The binder covered a surface of a DUF1289 domain-containing protein from Comamonadaceae made up of short helices and neighbouring loops, where hydrophobic side chains lie among charged ones. All structures and binding outcomes here were predicted by a computer model, and none was measured in an assay.

Target: MNAVRGEGAAVPDAPASIRDDADFDPMAARAVAARAVEVGDSESVPSPCTSVCRIHEGSGLCRGCFRTLAEIAQWSRMDDPGKRRVWACIARRIEEATAP

Starting design, a 93-residue minibinder and the initial lead: NFFNFFFFDDDFAEAFRFYMSQLMLIMKKLKEDPHSLSKKTVENFLKEGKETLTEIREDIKASGDKKKLKKIDIMLREFDKIKKKILDFLEKN

In silico complex, binder last:
Amino acid sequence: MNAVRGEGAAVPDAPASIRDDADFDPMAARAVAARAVEVGDSESVPSPCTSVCRIHEGSGLCRGCFRTLAEIAQWSRMDDPGKRRVWACIARRIEEATAP
Amino acid sequence: NFFNFFFFDDDFAEAFRFYMSQLMLIMKKLKEDPHSLSKKTVENFLKEGKETLTEIREDIKASGDKKKLKKIDIMLREFDKIKKKILDFLEKN
């Protein structure tokens, strides 16, 4: 669960029953984590979007890119530092989900 | 169709695709069982989605990019159409 969800301004929450309980795909998670490392060296900040439009029920994160709905909704309005902060969150979330 | 991901390739289309996907799931669940989601929760979600897409539109309008403005206006029209279908369904059930 994202610790700032209830305190974040203007963060929309989807109704719990429209989320799904399918597990994260470990291969997709590894691919996104690899991209997060590459973004640190890039001049421009690419979108993490993978066109998977499903929210994981237990975490509230997109199953394809590990962003919250608020992060997806606001992506186009963020400056580059903001976008890099989202990528850092993605990397942390994947690390936590796959930690031994 | 307007929620075809290849038709809308701008980065702001991510938000639209996400909301449209959720609206389709809401409608599917409501058709399966009209009481599976609370009316207030659905209405609040629809309101928040409209506000988000409208904020994006205002940013695009302020930027002066007329091509993007036309695209987001199409997206908002589609969002409003599906939102109305959901609200009409809730009223009747």

The first mutant combined D11→F, L37→A, F45→Y and E48→K. Binder D11 had rested on target S76, L37 on S17 and I18, F45 on P15 and L69, and E48 on P12. Following these changes, it was predicted to bind less tightly than the current lead. The model could not place it reliably, and no single change could be blamed.

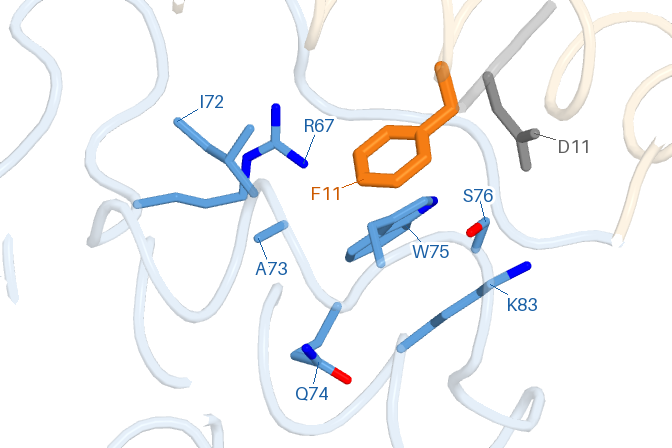
D11→F near target W75, S76 and K83, with the old side chain gray, the new one orange and target residues blue. Throughout, dashed lines are the polar contacts of just the one model drawn; the discussion ignores those that don't recur across predictions.

E14→K reversed the charge of a helix 1 glutamate that hydrogen-bonded to target S47, lay against C49 and formed a salt bridge with R67. Predicted binding deteriorated, and no dependable pose emerged. Lysine probably replaced attraction to R67 with repulsion, and it cannot accept a hydrogen bond from the serine.

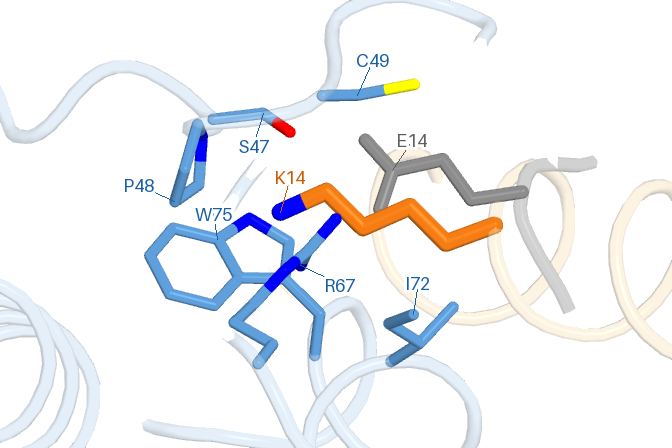
E14→K, overlaid on the earlier pose, with target S47, C49 and R67.

F18→I altered a helix 1 residue whose ring lay against target C53, I55, L69 and I72. The change worsened predicted binding and left the pose uncertain. Isoleucine is also hydrophobic, so its shape may have been the problem: it branches right beside the backbone.

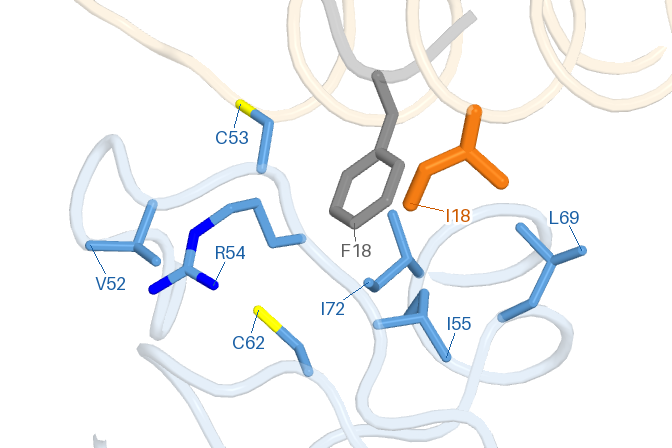
F18→I among target C53, I55, L69 and I72.

F5→Y added a hydroxyl to a binder loop residue that had no consistent contact with the target. With this change, engagement was expected to be preserved. The tyrosine also stayed clear of the target, which probably explained the indifference, and the lead kept F5.

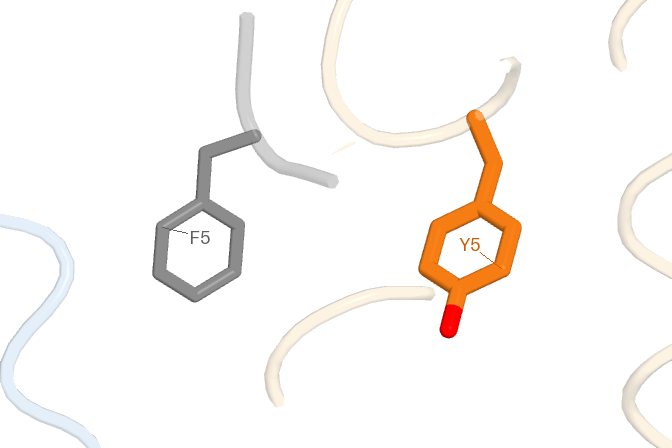
F5→Y, with the old binder overlaid on the new pose and no target residue close enough to show.

Y19→F removed the hydroxyl from a helix 1 ring that only grazed target P12, L69 and A73. This mutant was predicted to bind about as strongly as the current lead. F19 settled against A73, but the pose shifted, and binder L25 and T41 lost target R54 and P15, respectively. Gains and losses may have cancelled, and Y19 stayed.

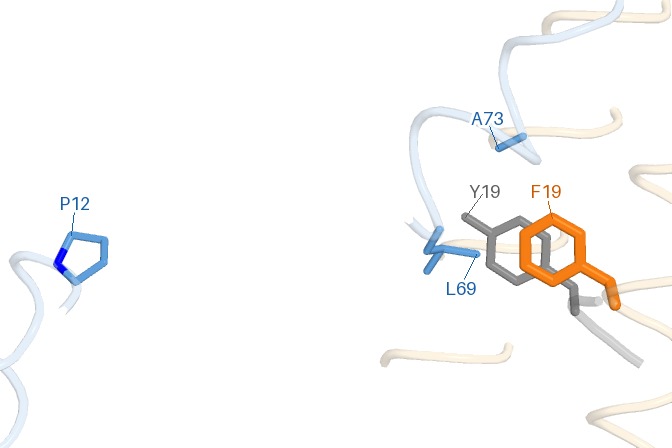
Y19→F beside target P12, L69 and A73.

D59→N neutralized a helix 2 aspartate that formed a salt bridge with target R77. Afterwards the binder was predicted to hold the target less tightly, and its position was unresolved. Asparagine is nearly the same size and shape, so the missing charge was the likely cause.

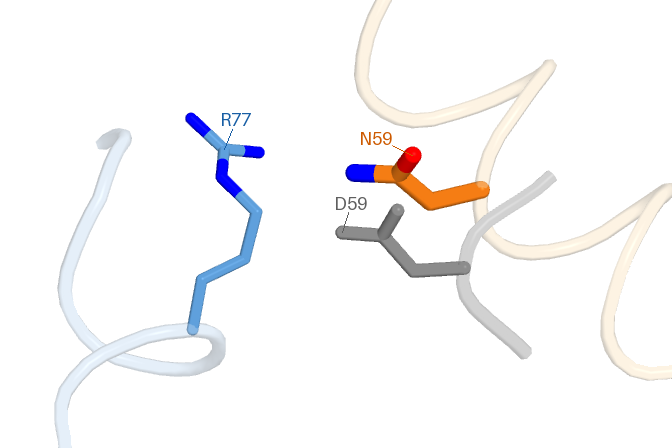
D59→N with target R77.

F45→L shortened a helix 2 side chain that sat against target P15 and L69. Predicted binding improved, and this mutant became the current lead. L45 only brushed L69, and as the pose shifted, binder T41 left P15. These losses did not explain the gain, though removing the ring may have let the helices seat better. In the new pose, binder Y19 rested on target L69 and A73.

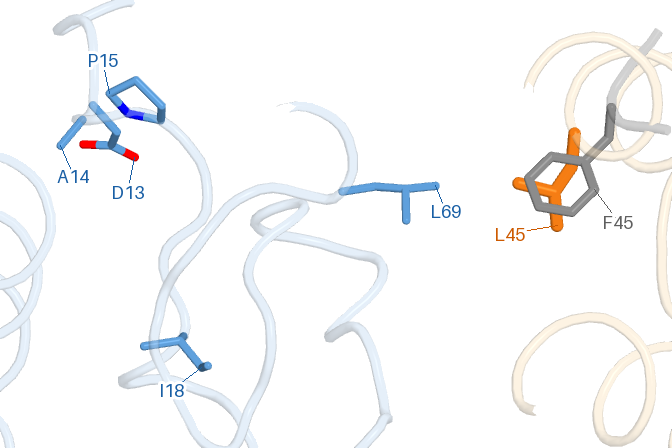
F45→L near target P15, I18 and L69.

The next mutant added Y19→F, Q22→Y, K29→I and I56→T. Besides Y19 on target L69 and A73, the lead had Q22 skimming C53, R54 and I55, K29 just reaching E57, and I56 against R77. The set greatly worsened predicted binding and gave no reliable pose. Y19→F had been neutral in the starting design, which cast some suspicion on the other three.

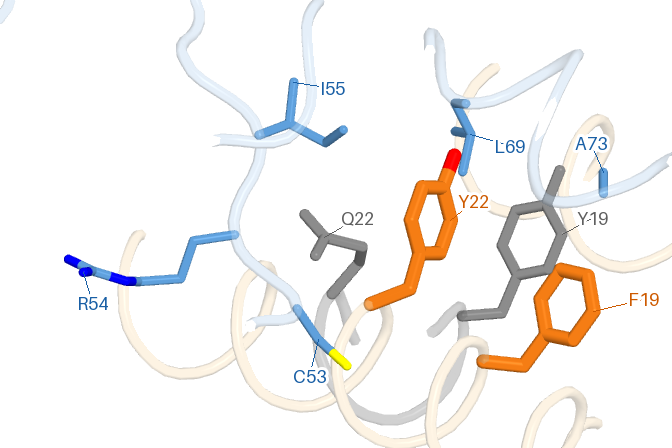
Q22→Y and Y19→F, overlaid on the earlier pose, with target C53, R54, I55, L69 and A73.

E14→Q, A15→L, S21→D and E55→L came together. Binder E14 engaged target S47, C49 and R67, A15 touched A73, S21 hydrogen-bonded to the C53 backbone, and E55 formed a salt bridge with R77. With these changes, engagement was expected to be severely impaired. No trustworthy pose was found. Removing acids opposite both arginines was a plausible cause, but crowding at 15 or 21 could also have contributed.

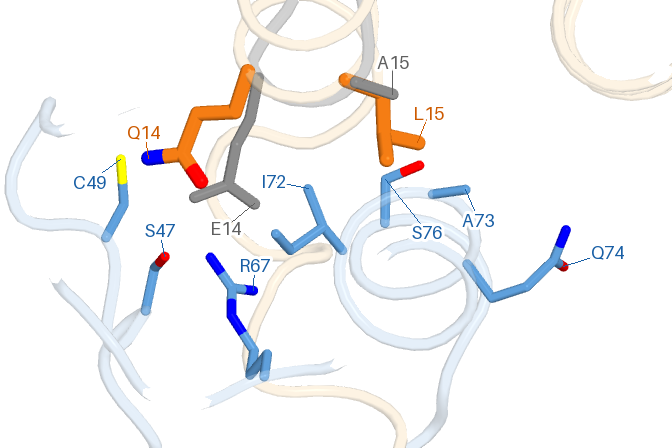
E14→Q and A15→L, overlaid on the earlier pose, with target S47, C49, R67 and A73.

I56→P replaced the helix 2 isoleucine lying against target R77. This mutant was predicted to bind far more weakly than the current lead and could not be placed with confidence. Proline lacks a backbone NH and probably distorted the stretch of helix that presents E55 and D59 to the same arginine.

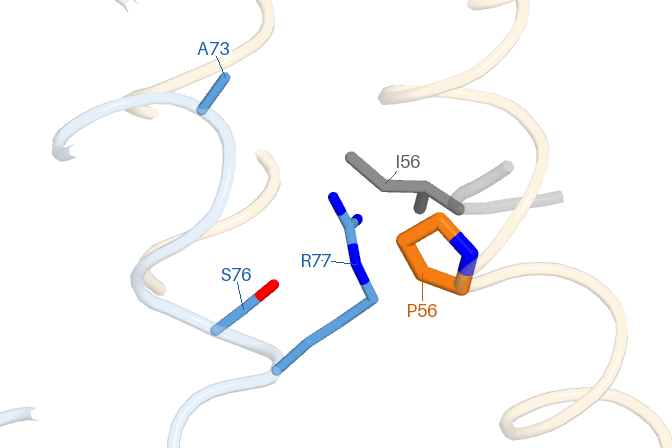
I56→P near target A73, S76 and R77.

Y19→R exchanged the ring on target L69 and A73 for a long, positive side chain. Following the change, the binder was predicted to bind far less tightly, with no settled pose. Since phenylalanine had been tolerated earlier, this nonpolar patch seemed to suit an aromatic ring and to reject a charge.

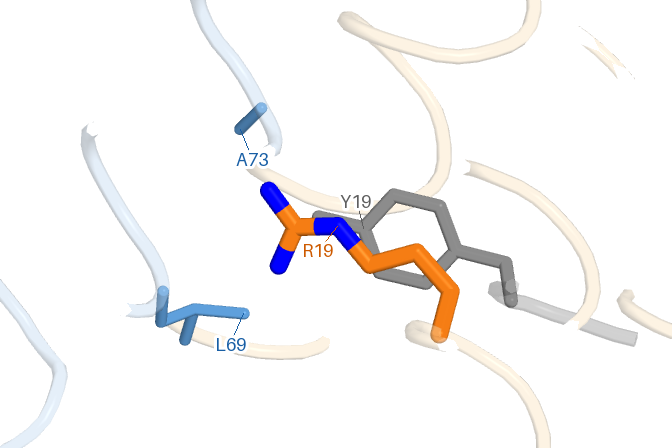
Y19→R beside target L69 and A73.

E14→D, Y19→H, S21→E and Q22→K all fell on helix 1, where E14 paired with target R67, Y19 covered L69 and A73, S21 bonded to the C53 backbone, and Q22 grazed C53 through I55. Predicted binding deteriorated sharply, and the pose was undefined. Aspartate may have been too short to reach R67, or histidine too polar for L69, but the effects could not be separated.

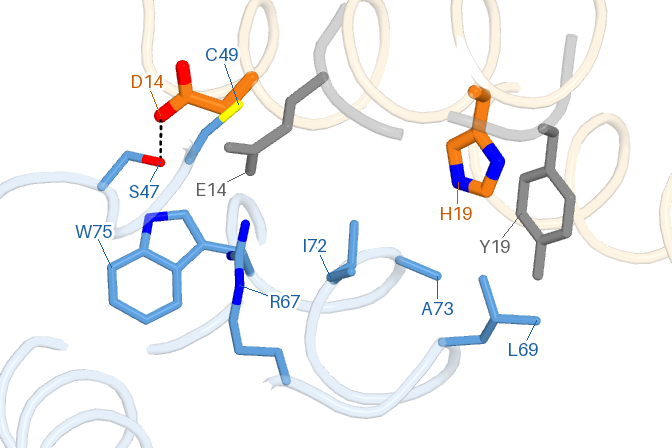
E14→D and Y19→H with target S47, R67, L69 and A73.

E14→V put a small hydrophobic residue in place of the glutamate that met target S47, C49 and R67. It greatly worsened predicted binding and yielded no dependable pose. Valine brings no positive charge, so losing the salt bridge and hydrogen bond appeared harmful even without repulsion.

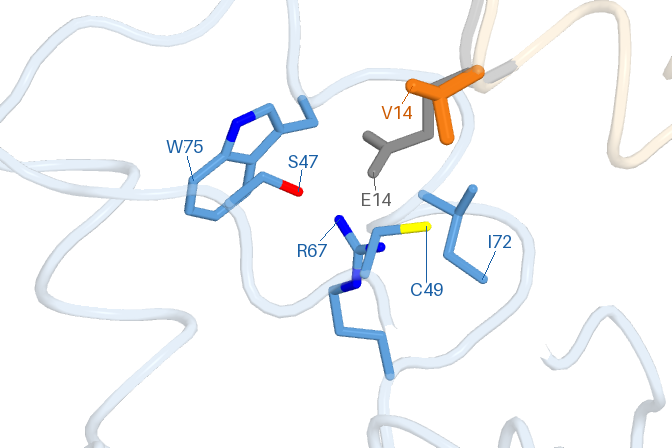
E14→V, overlaid on the earlier pose, with target S47, C49 and R67.

Another mutant carried D11→T, E14→K, A15→W and E55→A. The old residues had touched target S76, the S47/C49/R67 group, A73 and R77, respectively. Its engagement was expected to be badly impaired, and the model could not position it. E14→K had already hurt alone, while the bulky tryptophan and the lost pairing with R77 may have added to the damage.

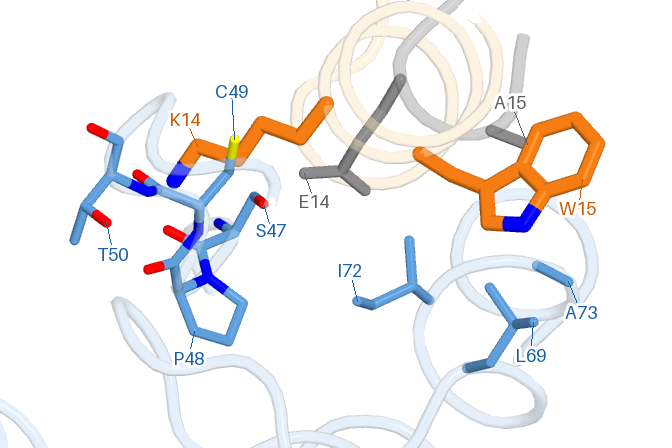
A15→W and E14→K, overlaid on the earlier pose, with target S47, C49, I72 and A73.

E14→K was then evaluated alone in the L45 lead, where the glutamate still met target S47, C49 and R67. The mutant was predicted to bind far more weakly, again without a reliable pose. The apparent need for an acid opposite R67 had survived the shift in pose.

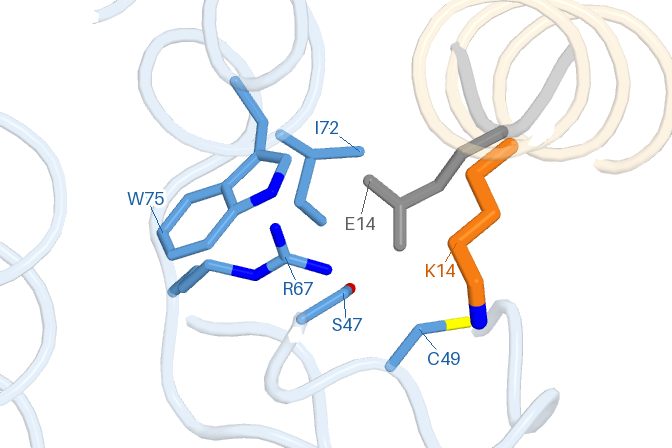
E14→K in the L45 lead, overlaid on the earlier pose, with target S47, C49 and R67.

E14→D, F18→D, L45→M and D59→K were combined. Binder E14 and D59 had paired with target R67 and R77, F18 had lain on C53, I55, L69 and I72, and L45 had brushed L69. The mutant was predicted to bind far less tightly, and its placement was uncertain. An acid on the hydrophobic patch and a lysine facing R77 were both likely liabilities, though neither was tested alone.

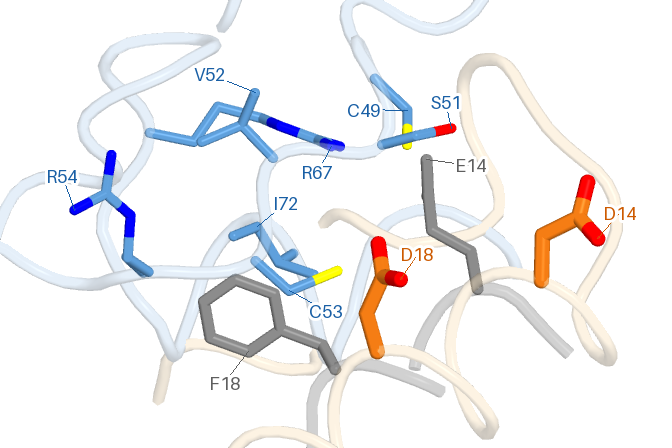
F18→D and E14→D, overlaid on the earlier pose, with target C49, C53, R67 and I72.

F18→A cut the ring against target C53, I55, L69 and I72 back to a methyl group. Predicted binding improved greatly, and this mutant became the current lead. A18 touched only I72, but the pose shifted: binder E14 gained contact with target I72 and W75, and S21 pressed against C53. The ring had perhaps propped helix 1 away from the surface. Isoleucine, tried before F45→L, may have stayed too bulky near the backbone to give the same relief, whereas alanine is compact and favors helices.

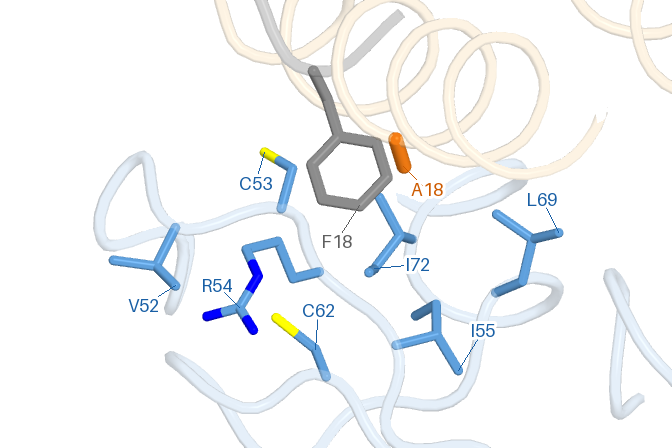
F18→A among target C53, I55, L69 and I72.

D9→N, D11→E, L25→R and A62→K were added to that lead. Binder D11 lay on target W75 and S76, L25 skimmed E57, and D9 and A62 had no lasting contact. The set improved predicted binding and was kept. E11 retained those contacts while adding a hydrogen bond to W75 and a salt bridge with K83. N9 and K62 stayed off the target, R25 came close to the similarly charged R63, and a shift in pose took E14 off I72 and W75. The longer reach of E11 was a plausible source of the gain, but it was not tested alone.

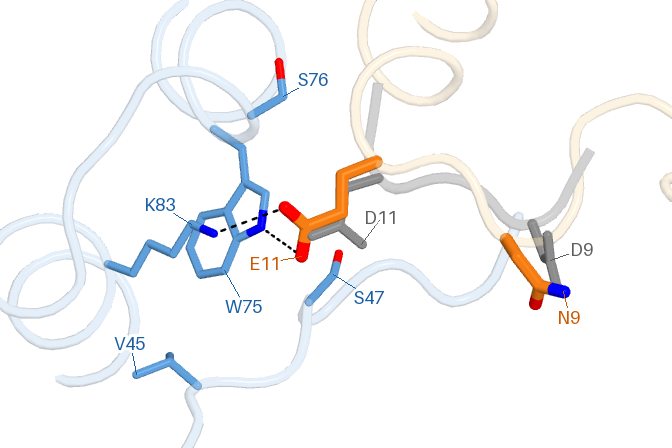
D11→E and D9→N near target V45, S47, W75, S76 and K83.

That mutant was the best design overall, carrying D9→N, D11→E, F18→A, L25→R, F45→L and A62→K. It was predicted to bind far better than the start, with a confidently modelled interface.

Final design: NFFNFFFFNDEFAEAFRAYMSQLMRIMKKLKEDPHSLSKKTVENLLKEGKETLTEIREDIKKSGDKKKLKKIDIMLREFDKIKKKILDFLEKN

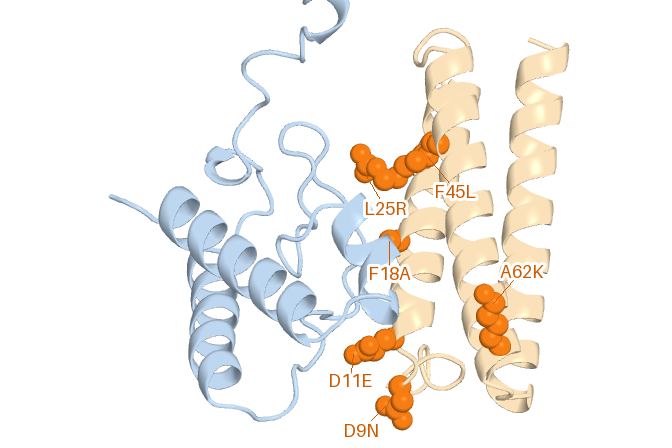
The final complex, with the target pale blue, the binder pale orange and side chains that differ from the start as orange spheres.

The predictions favored a binder that meets this target's basic residues with acids and fits closely over the nonpolar patch between them. The best-supported acids were E14, facing target R67 and S47, and D59, facing R77 alongside E55 and I56. Alanine was favored at binder position 18 against target I72, an aromatic ring at 19 over L69 and A73, and leucine over phenylalanine at 45. E11 at target W75 and K83, A15 and T52 on A73, S21 at the C53 backbone, Q22 on I55 and K29 paired with E57 also contributed contacts, though none was tested singly. The predictions argued against removing or reversing the charge at 14 or 59, a bulky side chain at 18, arginine at 19 and proline at 56. R25 was carried along in a group, and its closeness to target R63 gave no reason to copy it.